Biochemist: The target is a DUF317 domain-containing protein: MNWASWTTSGVYAGAGGVRTEEVGILAGDLTVHTTWSDGQASVAVQYSGSSDWFTLAGSPVPCPSEEESRAFHQSVVEAVRAGDGATVPVAGSPPEPPPPPAP

The starting nanobody, numbered sequentially along its chain, is: EVQLVESGGGLVQAGGSLRLFCAASGFTFSSYAMAWLRQAPGKRREWVAMILLVGFTGYADSVKDRFTISRDNAKNTVSLQMNSLKPEDTAIYFCAASSGGLSSSDLEFDHWGQGTQVTVSS

Modelled complex:
């Protein structure tokens, strides 16, 4: 059966971190792993180098193809970098730009 | 130095079972997807089974329900339990590791073992 795996390490979570199902907010140097199978993408995060994986809130999501799962993984990485209690982005939607800095 | 060392191969009668082991060193084992591949005489190397960082497993259709891959990150080992063996399972079995993107359509591995022979007699 068709499957794919995408991993990005060294992803520093932005202020406010990312929301996980198991332990709440993670922040710092994270590794992001996306597994695509059976039309779904599942996203897990860990503190880089650790052995414990946590489910990024909102995962799994529908994802109809391997190619779309690669793009989705990249959007997850960007959401993690943005922080602010990030959860899995909705597939096909661009991330919202950060607010401009205050003068 | 990166090393993957296979063991547990041998001669077995059809219908029998065998368990292969792969010992890994020289890299962060828990950060790699692990796989078993095999090559029969005169044939291309083919993928048999894989196990991702998060424990997702996949199998070639020819071995599904007969073979089981597992990993032990504490011991830096991956294993392949092979049940209901058939003469067509005869091959050199290779352990392989990948740190990058990996899919059923794009199997590219960073590190390979030297292989262990499995021979299934009728």
């Amino acid at each position: 059966m068709n499957w794919a795996s995408w991993t990005t390490s060294g992803v520093y979570a932005g202020a406010g971190g990312v929301r996980t199902e198991e332990v709440g907010i993670l922040a710092g140097d994270l590794t992001v792993h996306t597994t695509w199978s059976d039309g779904q993408a599942s996203v897990a995060v860990q503190y880089s180098g650790s052995s414990d994986w946590f489910t990024l809130a909102g995962s799994p999501v529908p994802c109809p193809s391997e190619e779309e799962s690669r793009a989705f993984h990249q959007s997850v990485v960007e959401a993690v970098r943005a922080g602010d209690g990030a959860t899995v982005p909705v597939a096909g939607s661009p991330p919202e730009p950060p607010p401009p800095p205050a003068p | 130095e990166v090393q993957l060392v296979e063991s547990g191969g041998g001669l077995v009668q059809a219908g029998g079972s065998l368990r292969l082991f792969c010992a890994a060193s020289g890299f962060t084992f828990s950060s790699y997807a692990m796989a078993w591949l095999r090559q029969a005489p005169g044939k291309r190397r083919e993928w048999v089974a894989m196990i991702l960082l998060v424990g997702f497993t996949g199998y070639a259709d020819s071995v599904k329900d007969r073979f089981t891959i597992s990993r032990d990150n504490a011991k830096n080992t991956v294993s392949l339990q092979m049940n209901s063996l058939k003469p067509e399972d005869t091959a050199i079995y290779f352990c392989a590791a990948s740190s990058g993107g990996l899919s059923s359509s794009d199997l590219e591995f960073d590190h390979w073992g030297q292989g262990t022979q499995v021979t299934v007699s009728s």

Structural biologist: All the structures and binding outcomes we discuss are computed, not measured.

Biochemist: What happens when the binder's Leu102, in CDR3, becomes Phe?

Structural biologist: The prediction is level, so Leu stays. Both residues touch target Trp3 and share a backbone hydrogen bond with target Ser5. The ring adds packing against Ser5, while binder Phe56 loses touch with Trp3.

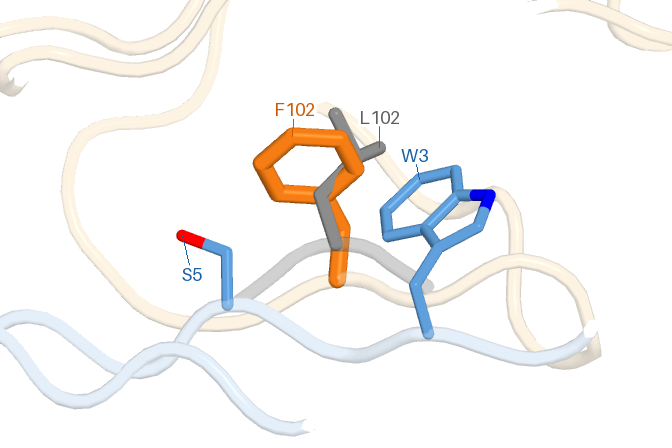
Leu102 to Phe beside target Trp3 and Ser5, with the old side chain gray, the new one orange and target residues blue. In every panel, a dashed line is a polar contact in that particular model; a bond that most other predictions lack is treated as absent in the text.

Biochemist: And Gly101 to Phe, next door?

Structural biologist: Level again, so it is dropped. Glycine only grazes the target, whereas Phe rests against target Trp6. Contacts with target Thr7 also appear, but binder Ser103 and Ser105 lose their hydrogen bonds to target Glu66, perhaps cancelling the gain.

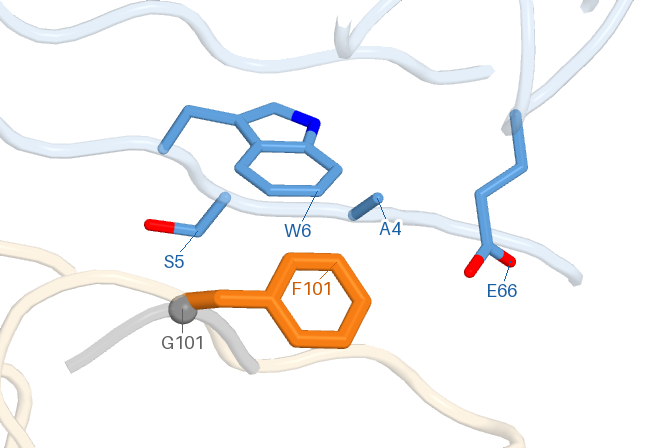
Gly101 to Phe, with target Ala4, Ser5, Trp6 and Glu66.

Biochemist: What about Ser105 to Arg, also in CDR3?

Structural biologist: It ties with the starting design. A salt bridge replaces the hydrogen bond to target Glu66, with no predicted benefit.

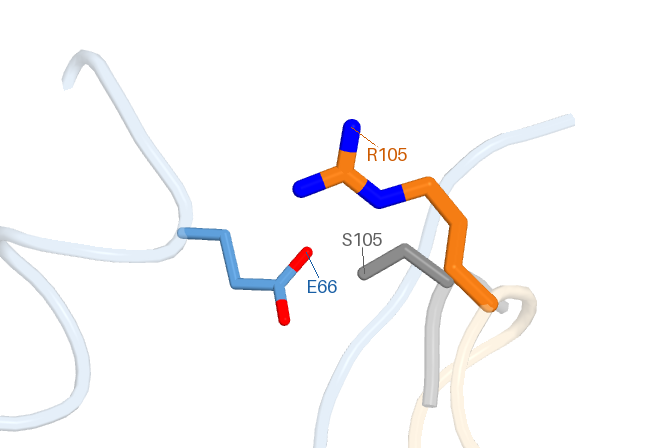
Ser105 to Arg, with target Glu66.

Biochemist: How does Ser103 to Thr fare in that loop?

Structural biologist: The modelled interface holds steady. Thr keeps the contact with target Ala4 and leans against Trp6 and Glu66, but neither it nor binder Ser105 now hydrogen-bonds to Glu66.

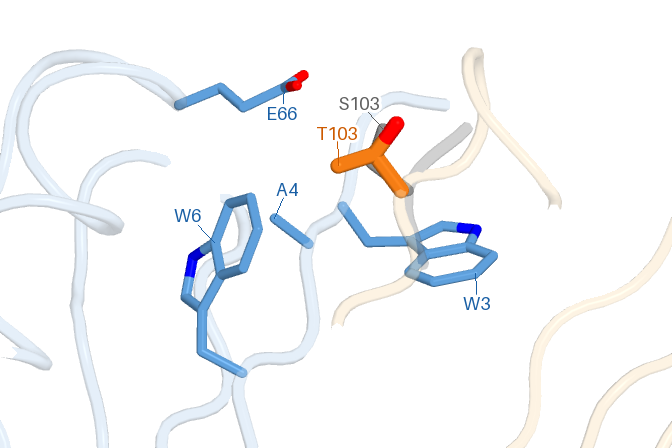
Ser103 to Thr, with target Trp3, Ala4, Trp6 and Glu66.

Biochemist: And Ser105 to Phe?

Structural biologist: Another tie, leaving the start as the best design so far. The ring trades the hydrogen bond for packing against target Asn2 and Glu66. This position apparently accepts very different chemistries.

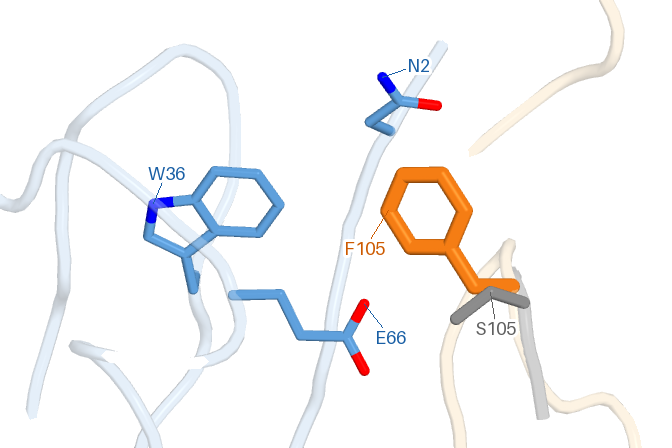
Ser105 to Phe, with target Asn2, Trp36 and Glu66.

Biochemist: In CDR2, what does Phe56 to Asp do?

Structural biologist: It comes out behind in the prediction. Phe covers target Trp3, Thr35 and Ser37, and a small charged group is probably a poor substitute. The mutant cannot be placed reliably on the target, so its contacts are unknown.

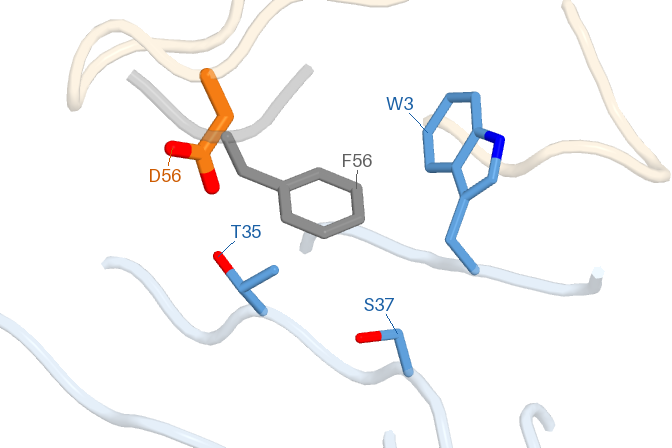
Phe56 to Asp, with target Trp3, Thr35 and Ser37.

Biochemist: Back in CDR3, what about Leu102 to Ile?

Structural biologist: The modelled interface improves, and Ile is carried forward. It retains the contact with target Trp3 and the backbone bond to Ser5, while binder Phe56 reaches target Met1. Ile branches close to the backbone, which may favor the extended shape needed to pair with a target strand.

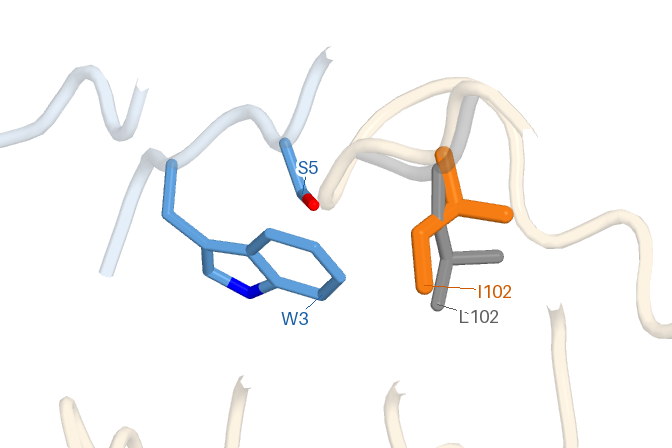
Leu102 to Ile, with target Trp3 and Ser5.

Biochemist: What comes of Ala33 to Asp, in CDR1?

Structural biologist: This round comes out ahead in the prediction, and Asp is kept. Ala has no stable contact, whereas the carboxylate accepts a hydrogen bond from target Ser5, a plausible source of the gain. Elsewhere, binder Trp47 meets target Met1, though binder Leu53 loses a backbone hydrogen bond to target Trp53 and binder Leu107 leaves target Trp3.

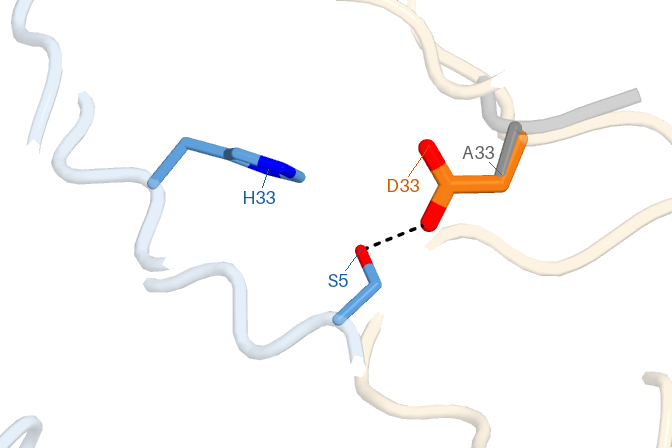
Ala33 to Asp, with target Ser5 and His33.

Biochemist: And Thr28 to Ile, in the same loop?

Structural biologist: The prediction hardly moves, so Thr stays. Neither side chain consistently reaches the target.

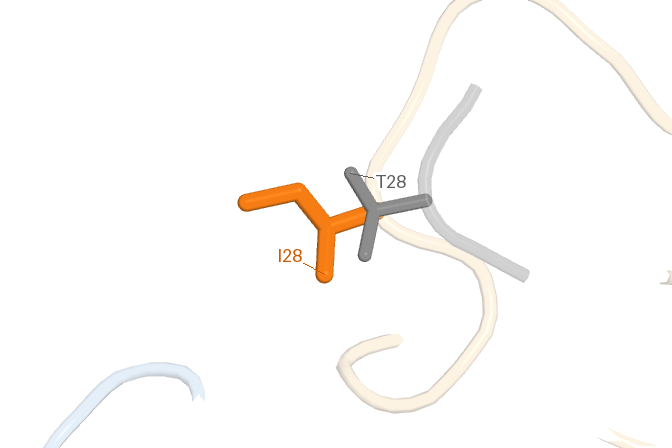
Thr28 to Ile, with no target residue near enough to draw.

Biochemist: What does Ile102 to Tyr do in CDR3?

Structural biologist: The modelled interface deteriorates sharply. Tyr preserves Ile's contacts and adds packing against target Ser5, but binder Leu52 loses Ser5 and binder Val54 loses target His33, despite gains elsewhere. It may disturb CDR2. Since Phe is tolerated in the starting design, ring size alone is an unlikely cause; the hydroxyl or the newly present binder Asp33 could matter.

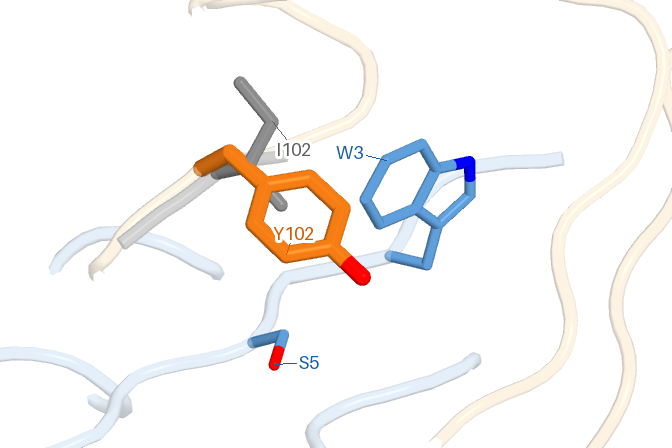
Ile102 to Tyr, with target Trp3 and Ser5.

Biochemist: How about Met50 to Val, in CDR2?

Structural biologist: Val comes out ahead in the prediction and joins the best design so far. Like Met, it touches target Trp3, and now binder Leu52 and Phe56 do too, although Leu52 leaves target Thr35. The shorter side chain may let its neighbors close around the indole ring.

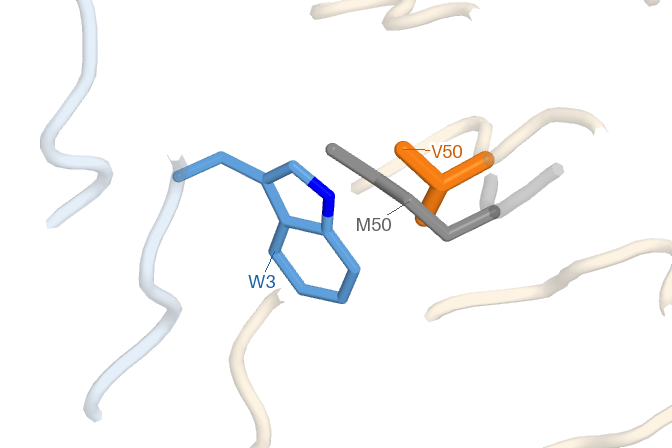
Met50 to Val, with target Trp3.

Biochemist: And the binder's Leu53 to Val, nearby?

Structural biologist: The modelled interface improves, so this mutation stays too. Either residue lies against target His33 and Trp53. Binder Leu52 shifts from target Trp3 back to Thr35, and binder Ser30 loses target Ser51. A more compact fit is possible, but the contacts don't clearly explain the gain.

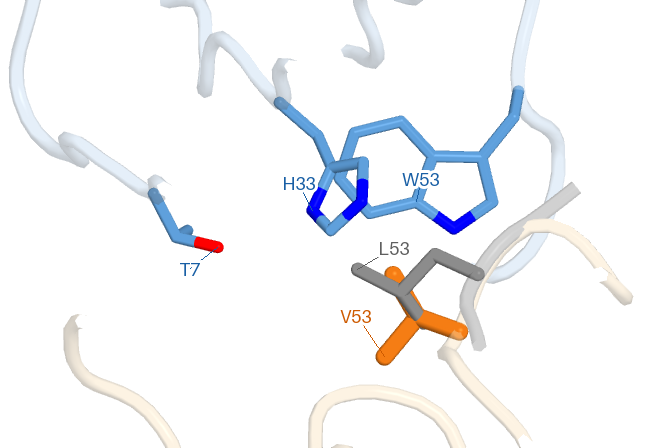
Leu53 to Val, with target Thr7, His33 and Trp53.

Biochemist: What happens with Ser104 to Asn, in CDR3?

Structural biologist: It falls behind in the prediction. Asn keeps Ser's hydrogen bonds to target Asn2 and the Trp3 backbone, and adds one to the Met1 backbone. However, binder Asp61 loses its own bond to Met1, and binder Val54 leaves target His33. Those losses may outweigh both the added bond and some new CDR1 contacts.

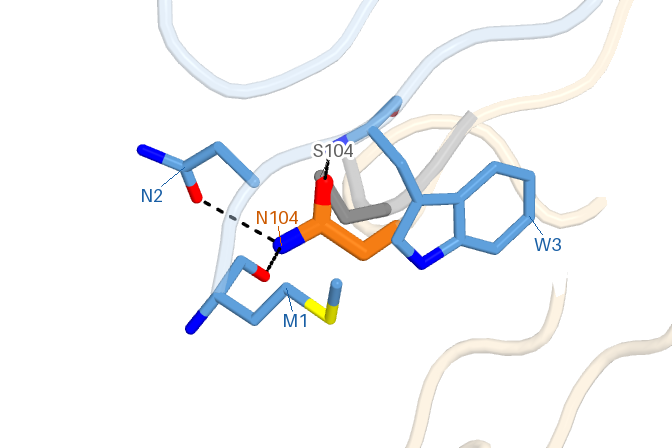
Ser104 to Asn, with target Met1, Asn2 and Trp3.

Biochemist: And Leu52 to Tyr, in CDR2?

Structural biologist: That round comes out far behind in the prediction. Leu sits against target Ser5, His33 and Thr35, and Tyr adds Trp3. CDR1 gains contacts too, but binder Phe56 loses target Trp3 and Thr35, and binder Val54 loses His33. The larger ring probably crowds its neighbors out.

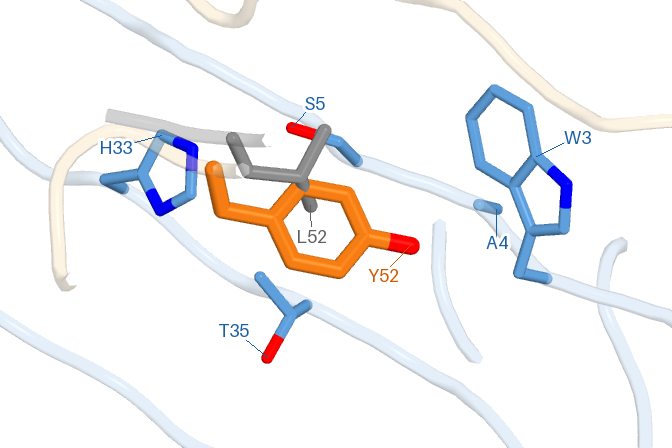
Leu52 to Tyr, with target Trp3, Ala4, Ser5, His33 and Thr35.

Biochemist: Further along CDR2, what about Tyr59 to Val?

Structural biologist: There is no real predicted change, and Tyr remains. Both merely brush target Met1, which suggests a peripheral position.

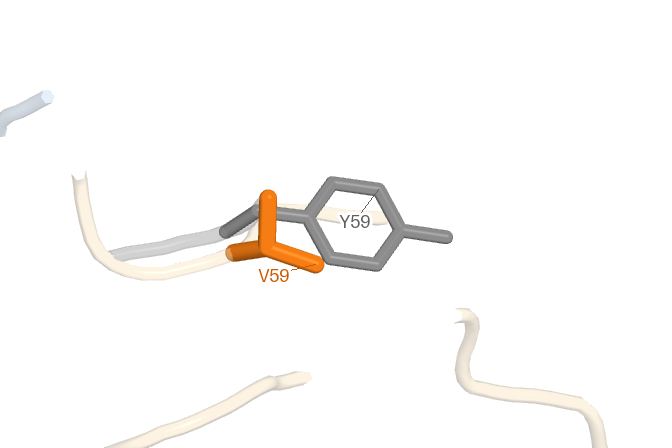
Tyr59 to Val, with no target residue near enough to draw.

Biochemist: How does Val54 to Ile fare in that loop?

Structural biologist: The modelled interface deteriorates. Val touches both target His33 and Trp53, while Ile keeps only Trp53. Even one extra carbon seems to spoil the fit against these rings.

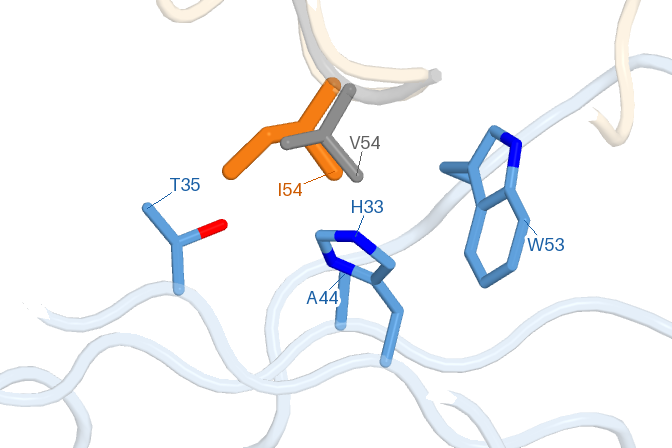
Val54 to Ile, with target His33, Thr35, Ala44 and Trp53.

Biochemist: And Val50 to Thr, also in CDR2?

Structural biologist: Thr comes out behind in the prediction, so Val stays. Contact with target Trp3 persists, but binder Asp61 loses its hydrogen bond to target Met1. Thr has Val's shape with a hydroxyl replacing a methyl, so polarity beside the indole is the likely cost.

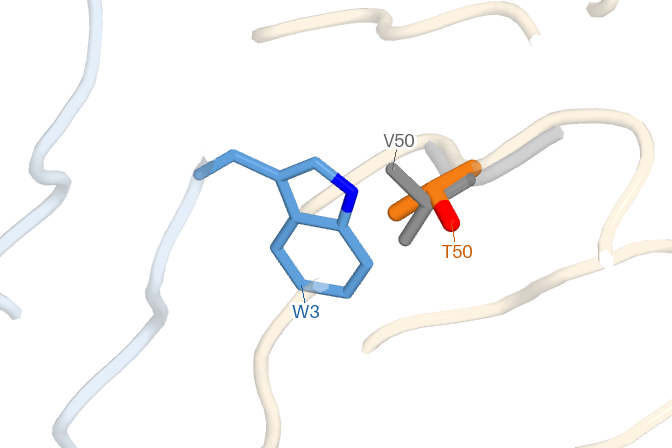
Val50 to Thr, with target Trp3.

Biochemist: Which design is best overall?

Structural biologist: The one combining Ala33 to Asp, Met50 to Val, Leu53 to Val and Leu102 to Ile. It comes out far ahead of the start in the prediction, with a confidently modelled interface: EVQLVESGGGLVQAGGSLRLFCAASGFTFSSYDMAWLRQAPGKRREWVAVILVVGFTGYADSVKDRFTISRDNAKNTVSLQMNSLKPEDTAIYFCAASSGGISSSDLEFDHWGQGTQVTVSS

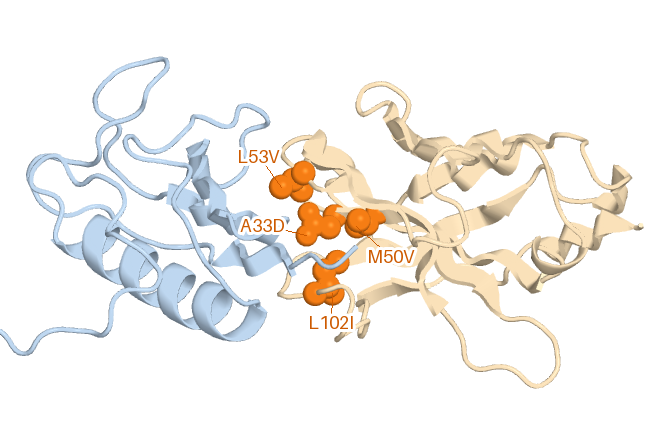
The final complex, with the target pale blue, the binder pale orange and side chains that differ from the start as orange spheres.

Biochemist: So what does this target want from a binder?

Structural biologist: The predictions favor a nonpolar surround for target Trp3, made of binder Trp47, Val50, Phe56 and Ile102. They also favor compact valines at binder positions 53 and 54 against target His33 and Trp53, with binder Leu52 spanning target Ser5, His33 and Thr35.

Among polar contacts, binder Ile102 and Ser104 pair backbone to backbone with target Ser5 and Trp3, while binder Asp33 bonds to Ser5 and framework Asp61 to target Met1. Binder Ser103 and Ser105 bond to target Glu66, but tolerate the replacements tried.

In the binder, the predictions argue against Tyr at 52 or 102, enlarging Val54 or Ser104, and putting polar residues at 50 or 56. An added contact tends not to help the modelled interface when neighbors lose their hold on these central target residues.